Shaping a nanobody against Cmr5

A protein surface crowded with charges poses an awkward chemical problem. Water already suits its acidic and basic side chains, so a binder must compensate for the water it displaces while also fitting the nonpolar groups in between. The site here is such a surface, formed by helices and loops of Cmr5, a CRISPR type III-B/RAMP module-associated protein from Bacillota.

The target sequence: MKTTRVGIENGRATFAFEAVKKAKEGGVKDFKAYRSYVKKMPSLIQVNGFGQALAFCFQKGKEYDAIYSTLRDWLKEKYKDKFKDKEFVEVVISLSSAEYRAWTMEALALLNWMRKFADGMAKQGE

The starting nanobody (VHH): EVQLVESGGGLVQPGGSLRLSCAASGFSLADVSMIGWVRRAPGKGEELVARILIGLSITSYADSVKGRFTISADISKNTAYLQMNSLRVEDTAVYYCAKKRKSLGDLGGLESYWGQGTLVTVSS

A model of the two together, with the target as the first chain:
Amino acid sequence: MKTTRVGIENGRATFAFEAVKKAKEGGVKDFKAYRSYVKKMPSLIQVNGFGQALAFCFQKGKEYDAIYSTLRDWLKEKYKDKFKDKEFVEVVISLSSAEYRAWTMEALALLNWMRKFADGMAKQGE
Amino acid sequence: EVQLVESGGGLVQPGGSLRLSCAASGFSLADVSMIGWVRRAPGKGEELVARILIGLSITSYADSVKGRFTISADISKNTAYLQMNSLRVEDTAVYYCAKKRKSLGDLGGLESYWGQGTLVTVSS
Repeated sequence: MKTTRVGIENGRATFAFEAVKKAKEGGVKDFKAYRSYVKKMPSLIQVNGFGQALAFCFQKGKEYDAIYSTLRDWLKEKYKDKFKDKEFVEVVISLSSAEYRAWTMEALALLNWMRKFADGMAKQGE
Repeated sequence: EVQLVESGGGLVQPGGSLRLSCAASGFSLADVSMIGWVRRAPGKGEELVARILIGLSITSYADSVKGRFTISADISKNTAYLQMNSLRVEDTAVYYCAKKRKSLGDLGGLESYWGQGTLVTVSS
């Protein structure tokens, strides 16, 4: 058993902060677009489903790819054995119903922090 | 031994077409989630050009090549392709194919092979 608490919500807020900071500091070309997309993601997931939202992000690339990669990296920290050599969206569509719901809720929780930090950092740089 | 070997580059005039091939050996493309193309132009860093999720047939392209380039994979020939149409001078680069990276990277999850690649030169 290995459980580490390293901040709010087992490090979720810290992980989200660092991801948004990386995007702001040059990790994406258009931070204004990134912020807008982060804010749209919860609705996209809730309306179309997590798998469909991820496929959309993969297809769009650019700033959506940064969001896709952040969600992947967070879930990979919690569920490394599920990924092996598979791509994130492929992993998600193969989950059991219970796993799919749990991963969806985890993604939405992370995005909630990402949205707040993206809003805060956009005001600083605008 | 895992290898990806690029071919099909050459000199072509603006507006022309080329088809790049990426032959896989030491593994099957059927066992790979994603393969793609990365290019490096003189004086520039690496740019992700195109990628395909092989099992799902979902593709993604850089804005600079959308509508002009098409990525595909032929499992039976263990080869991926990049069809490049309406080529421009700014497409001049060495093109590398890559598969899913084991560790995190910023090239859309692709592994970069720093072999020779295949040179595409678009010039009058």

All structures and outcomes here are computed rather than measured, with each effect found by comparing predicted interfaces. Numbering is sequential along each chain and follows no antibody scheme.

In the starting model, the binder's M34, R51, L53, I58 and S60 gather around target F58. Binder L56 rests against target E90 and I93, and binder D63, in the framework, forms a salt bridge with target K62.

Problem: In the binder's CDR2 loop, L53 lies against target F58 and E87. What does L53H do to binding?

Solution: It is predicted to impair binding severely, so leucine stays. The variant cannot be placed on the target with confidence. A flat, polar ring is probably a poor substitute for a branched hydrocarbon beside F58.

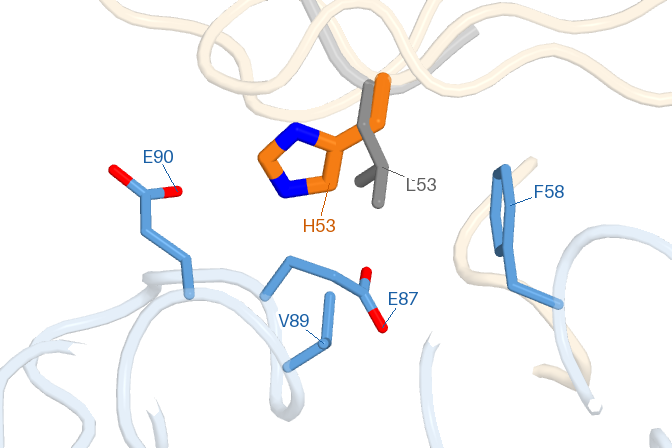
L53H near target F58, E87, V89 and E90, with the old side chain gray, the new one orange and target residues blue. Only one of the repeated predictions is pictured each time, with dashes for its possible hydrogen bonds; the description keeps to bonds found in a majority of the models.

Problem: Binder G55, also in CDR2, only grazes target E90. Would a G55I design lose its grip?

Solution: No, its predicted grip stays about the same, and glycine is kept. Isoleucine also just brushes E90, so the added hydrocarbon seems to find little to cover.

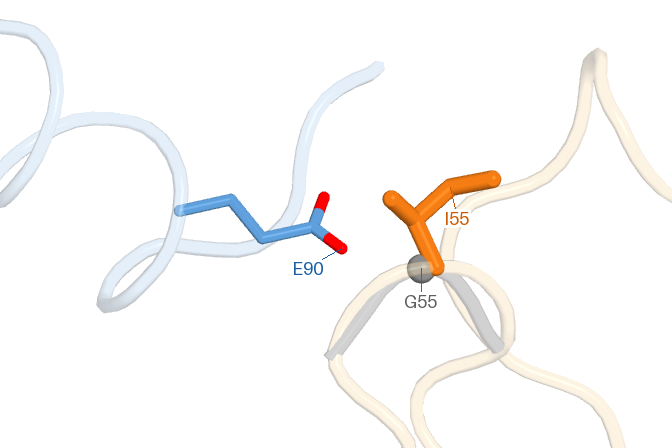
G55I beside target E90.

Problem: Binder R101, in CDR3, has no lasting contact with the target. Is R101G worse at binding than the best design so far?

Solution: No, it is predicted to be better, and R101G is carried forward. Glycine has no stable partner either, so contacts do not explain the gain. A freer loop or one less positive charge might contribute.

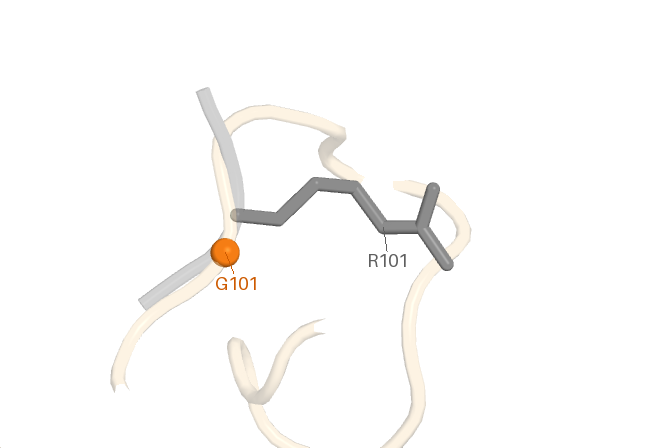
R101G, with no target residue close enough to be drawn.

Problem: Back in CDR2, binder G55 skims target E90. How does G55Y affect binding?

Solution: Predicted binding is essentially unchanged, and the mutation is dropped. Tyrosine hardly reaches E90, although elsewhere binder S33 gains contact with target K86. Position 55 appears too peripheral for extra bulk to matter.

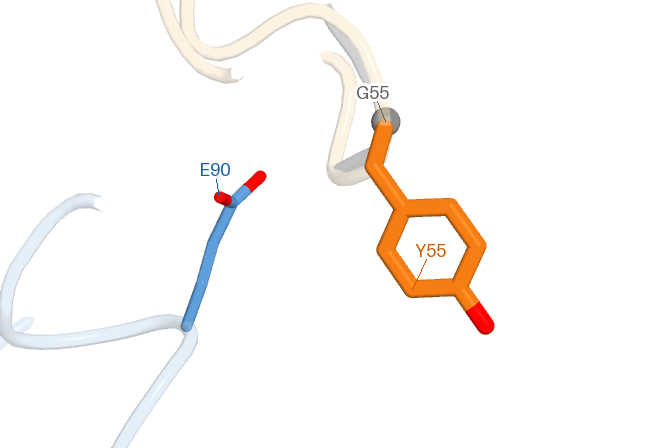
G55Y beside target E90.

Problem: L53N puts an amide where the binder's leucine meets target F58 and E87. Would this design lose its grip?

Solution: Yes, its modelled grip loosens sharply, and leucine remains. No reliable bound arrangement emerges. Asparagine is close to leucine in size, which suggests that its polarity is the trouble.

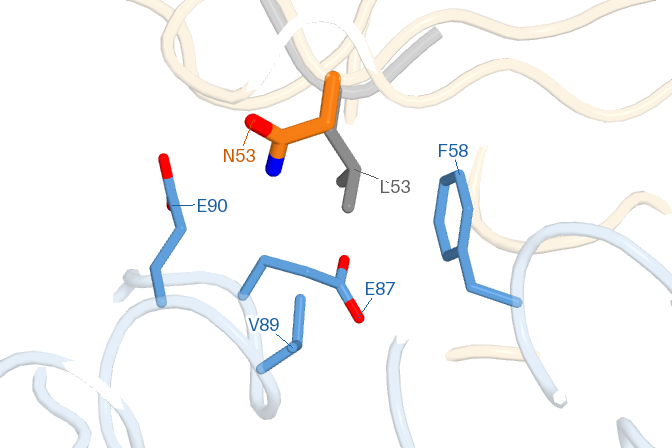
L53N with target F58, E87, V89 and E90.

Problem: L53E gives the same binder position, against target F58 and E87, a negative charge. Is it worse than the best design so far?

Solution: Yes, predicted binding is far worse, and the mutation is set aside. The complex is too uncertain to read contacts from, but glutamate would plausibly give up nonpolar packing and repel the target's nearby glutamates.

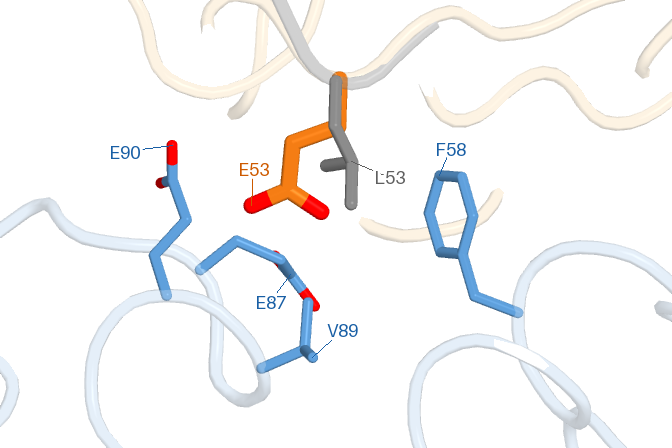
L53E laid onto the earlier design's pose, with target F58, E87, V89 and E90.

Problem: Binder R51, in CDR2, lies against target F58, hydrogen-bonds to its backbone and forms a salt bridge with target D65. What does R51F do to binding?

Solution: It greatly impairs predicted binding, so arginine stays. The nanobody has no convincing placement. Phenylalanine could in principle stack with F58, but it supplies neither a charge nor a hydrogen bond donor, which likely explains the loss.

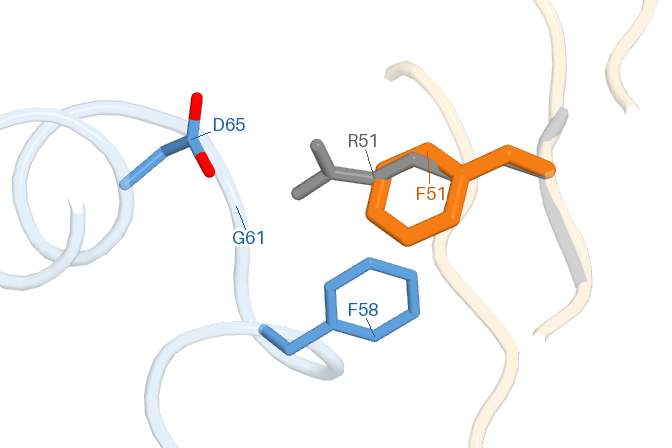
R51F laid onto the earlier design's pose, with target F58, G61 and D65.

Problem: L53R replaces the binder leucine touching target F58 and E87 with a positive side chain. Would the grip loosen?

Solution: Yes, it is expected to loosen greatly, and leucine is retained. The bound geometry becomes uncertain. Despite the acidic neighbours, arginine is probably too long and polar for this space.

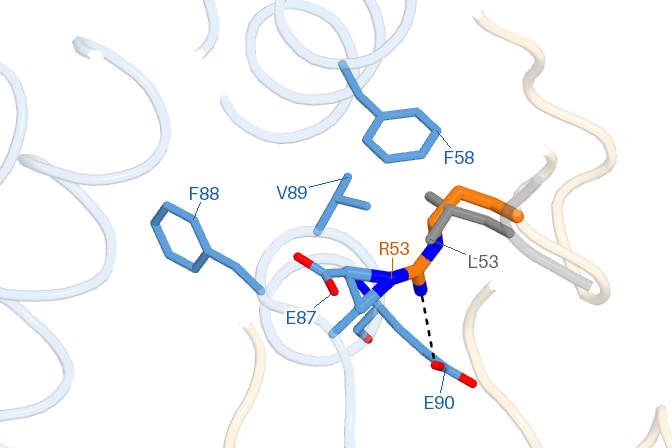
L53R with target F58, E87, F88, V89 and E90.

Problem: Binder S33, in CDR1, hydrogen-bonds to target E90. Is S33K worse at binding than the best design so far?

Solution: Yes, it is computed to be far worse, so serine stays. No trustworthy complex results. Lysine complements glutamate in charge, but may simply not fit where a small hydroxyl does.

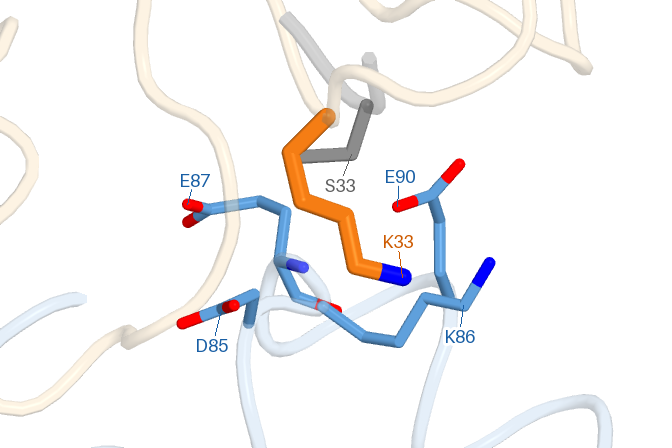
S33K laid onto the earlier design's pose, with target D85, K86, E87 and E90.

Problem: L53S shrinks the binder side chain that rests on target F58 and E87. What happens to binding?

Solution: Predicted binding falls steeply, and the mutation is discarded. The nanobody's position is again unresolved. Serine is unlikely to crowd anything, so lost nonpolar packing is the likelier cause.

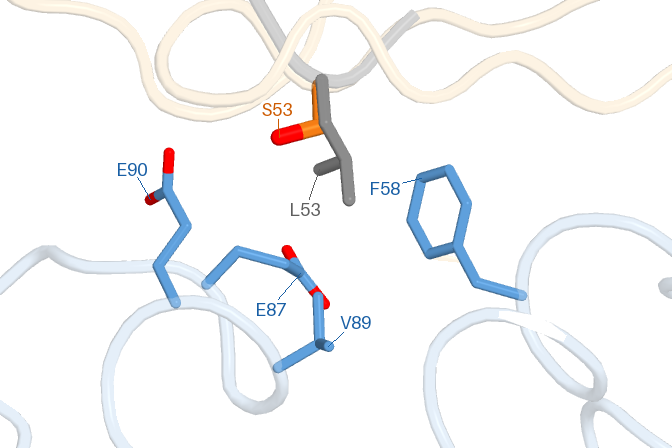
L53S with target F58, E87, V89 and E90.

Problem: S33T adds a methyl group to the binder serine that hydrogen-bonds to target E90. Would this design lose its grip?

Solution: Yes, its predicted grip loosens, though less than with lysine, and serine is kept. Threonine leans on target K86 without bonding to E90, and binder K100 loses its own contact with K86. The methyl may turn the hydroxyl away from its partner.

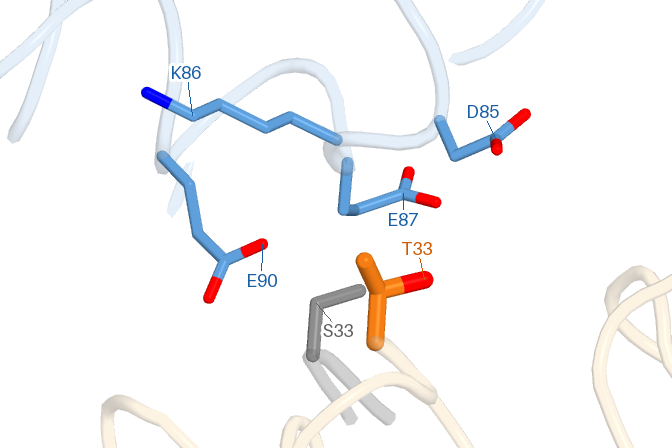
S33T with target D85, K86, E87 and E90.

Problem: Binder L104, in CDR3, sits against target D73. Is L104E worse at binding than the best design so far?

Solution: No, it is predicted to be better, and L104E joins R101G. Glutamate lies against target R72 and K76 and forms salt bridges with both, which probably outweighs its closeness to the like charge of target E87.

Other contacts shift too. Binder K66 gains a hydrogen bond to the backbone of target K60, and the backbone of binder K102 gains one to K76. Meanwhile, binder R51 loses its hydrogen bond to target F58, and binder S60 and K100 stop touching target Q59 and K86, respectively.

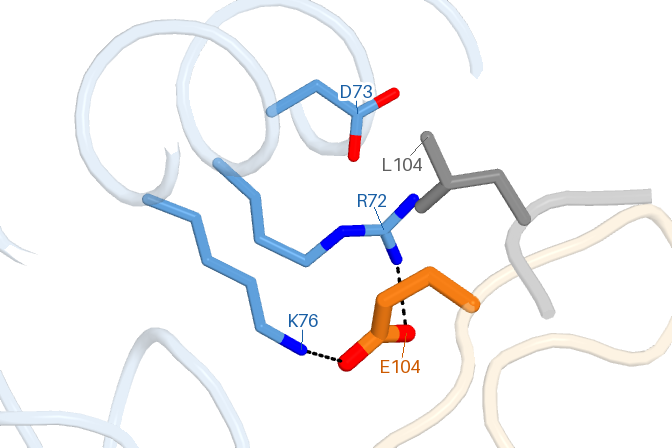
L104E with target R72, D73 and K76.

Problem: Binder E104 now pairs with target R72 and K76, close to target E87. What does the shorter side chain of E104D do to binding?

Solution: It leaves predicted binding about the same, so glutamate stays. Aspartate keeps both salt bridges, packs against R72 but no longer K76, and has target D73 as its like-charged neighbour. Charge seems to matter more here than length.

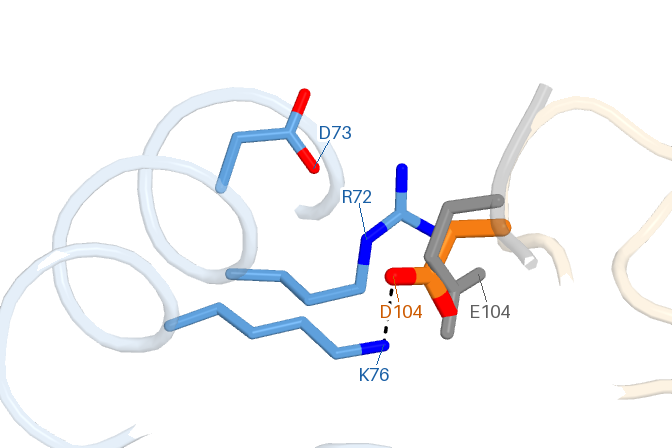
E104D with target R72, D73 and K76.

Problem: Binder K100, in CDR3, rests on target E87 and lies near the like charge of target K76. Would K100A loosen the grip?

Solution: Yes, the modelled grip weakens, and lysine is retained. Alanine makes no consistent contact. Binder S33 also loses its hydrogen bonds to target E90 and the E87 backbone, and binder K102 loses its bond to K76. The lysine may help seat both CDR1 and CDR3.

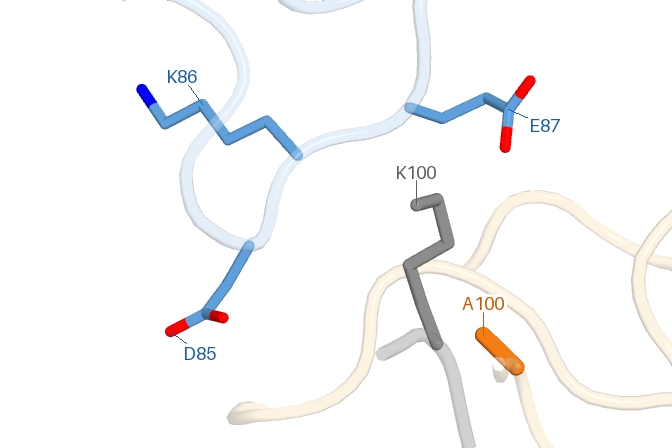
K100A with target D85, K86 and E87.

Problem: L53I moves the branch point of the binder side chain touching target F58 and E87. Is it worse than the best design so far?

Solution: No, predicted binding is better, and L53I is carried forward. Isoleucine keeps both contacts and also reaches target E90. It has leucine's size and nonpolar character, so the gain likely comes from shape.

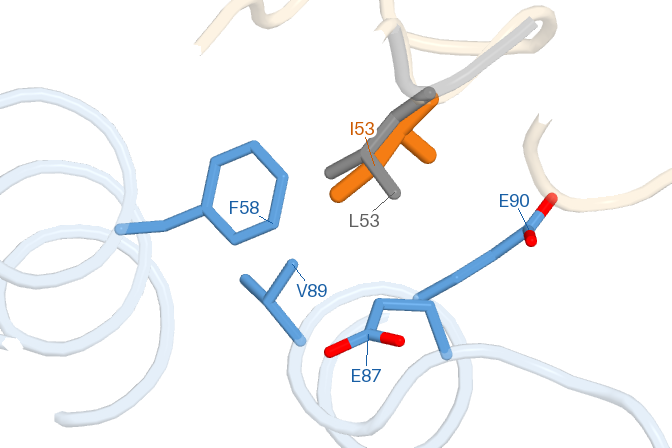
L53I with target F58, E87, V89 and E90.

Problem: Binder I53 now nestles against target F58, E87 and E90. What does I53F do to binding?

Solution: It is predicted to impair binding severely, and isoleucine stays. No dependable complex emerges. Being nonpolar is apparently not enough, and the ring is probably too large or too flat.

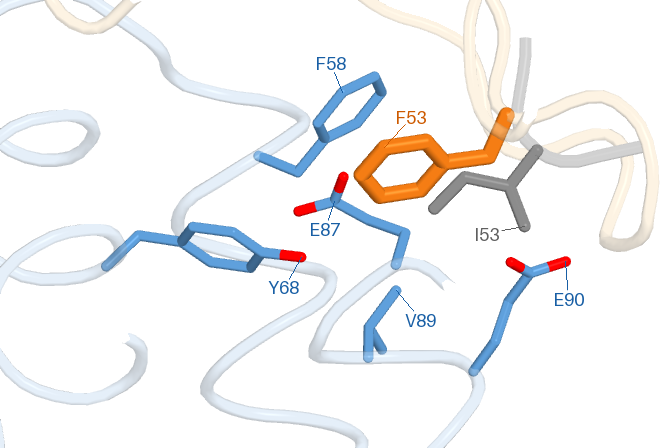
I53F with target F58, Y68, E87, V89 and E90.

The best design overall carries L53I, R101G and L104E. Its interface is modelled with confidence, and its predicted binding is far better than that of the start.

Its sequence: EVQLVESGGGLVQPGGSLRLSCAASGFSLADVSMIGWVRRAPGKGEELVARIIIGLSITSYADSVKGRFTISADISKNTAYLQMNSLRVEDTAVYYCAKKGKSEGDLGGLESYWGQGTLVTVSS

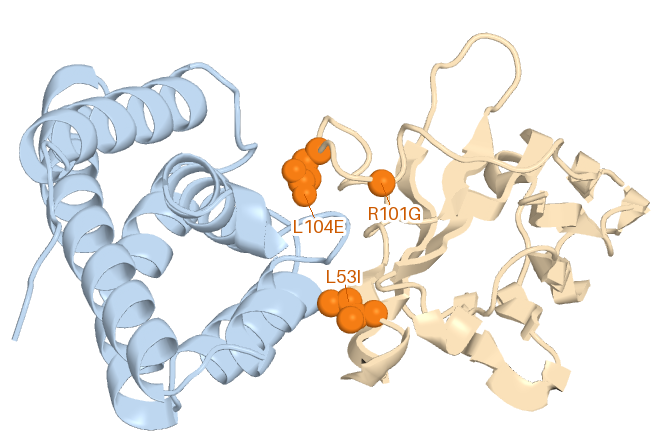
The whole final complex, with the target pale blue, the binder pale orange and the side chains that differ from the start as orange spheres.

So what does Cmr5 want from a binder? The predictions favor a close fit around target F58, supplied by binder M34, R51, I53, I58 and S60. Position 53 needs a medium-sized, branched hydrocarbon, with isoleucine ahead of leucine and every polar, charged or aromatic replacement tried far behind. Position 51 favors arginine, which both touches F58 and pairs with target D65.

Around target E87 and E90, the predictions favor a small serine at binder position 33 and lysine at 100. Further along CDR3, they favor glycine over arginine at 101, and either acidic residue at 104 to face target R72 and K76. Bulk at binder position 55 brings no predicted benefit. The changes to avoid are enlarging S33, trimming K100 to alanine, and putting an aromatic ring at 51 or 53, even with the target's own ring next door.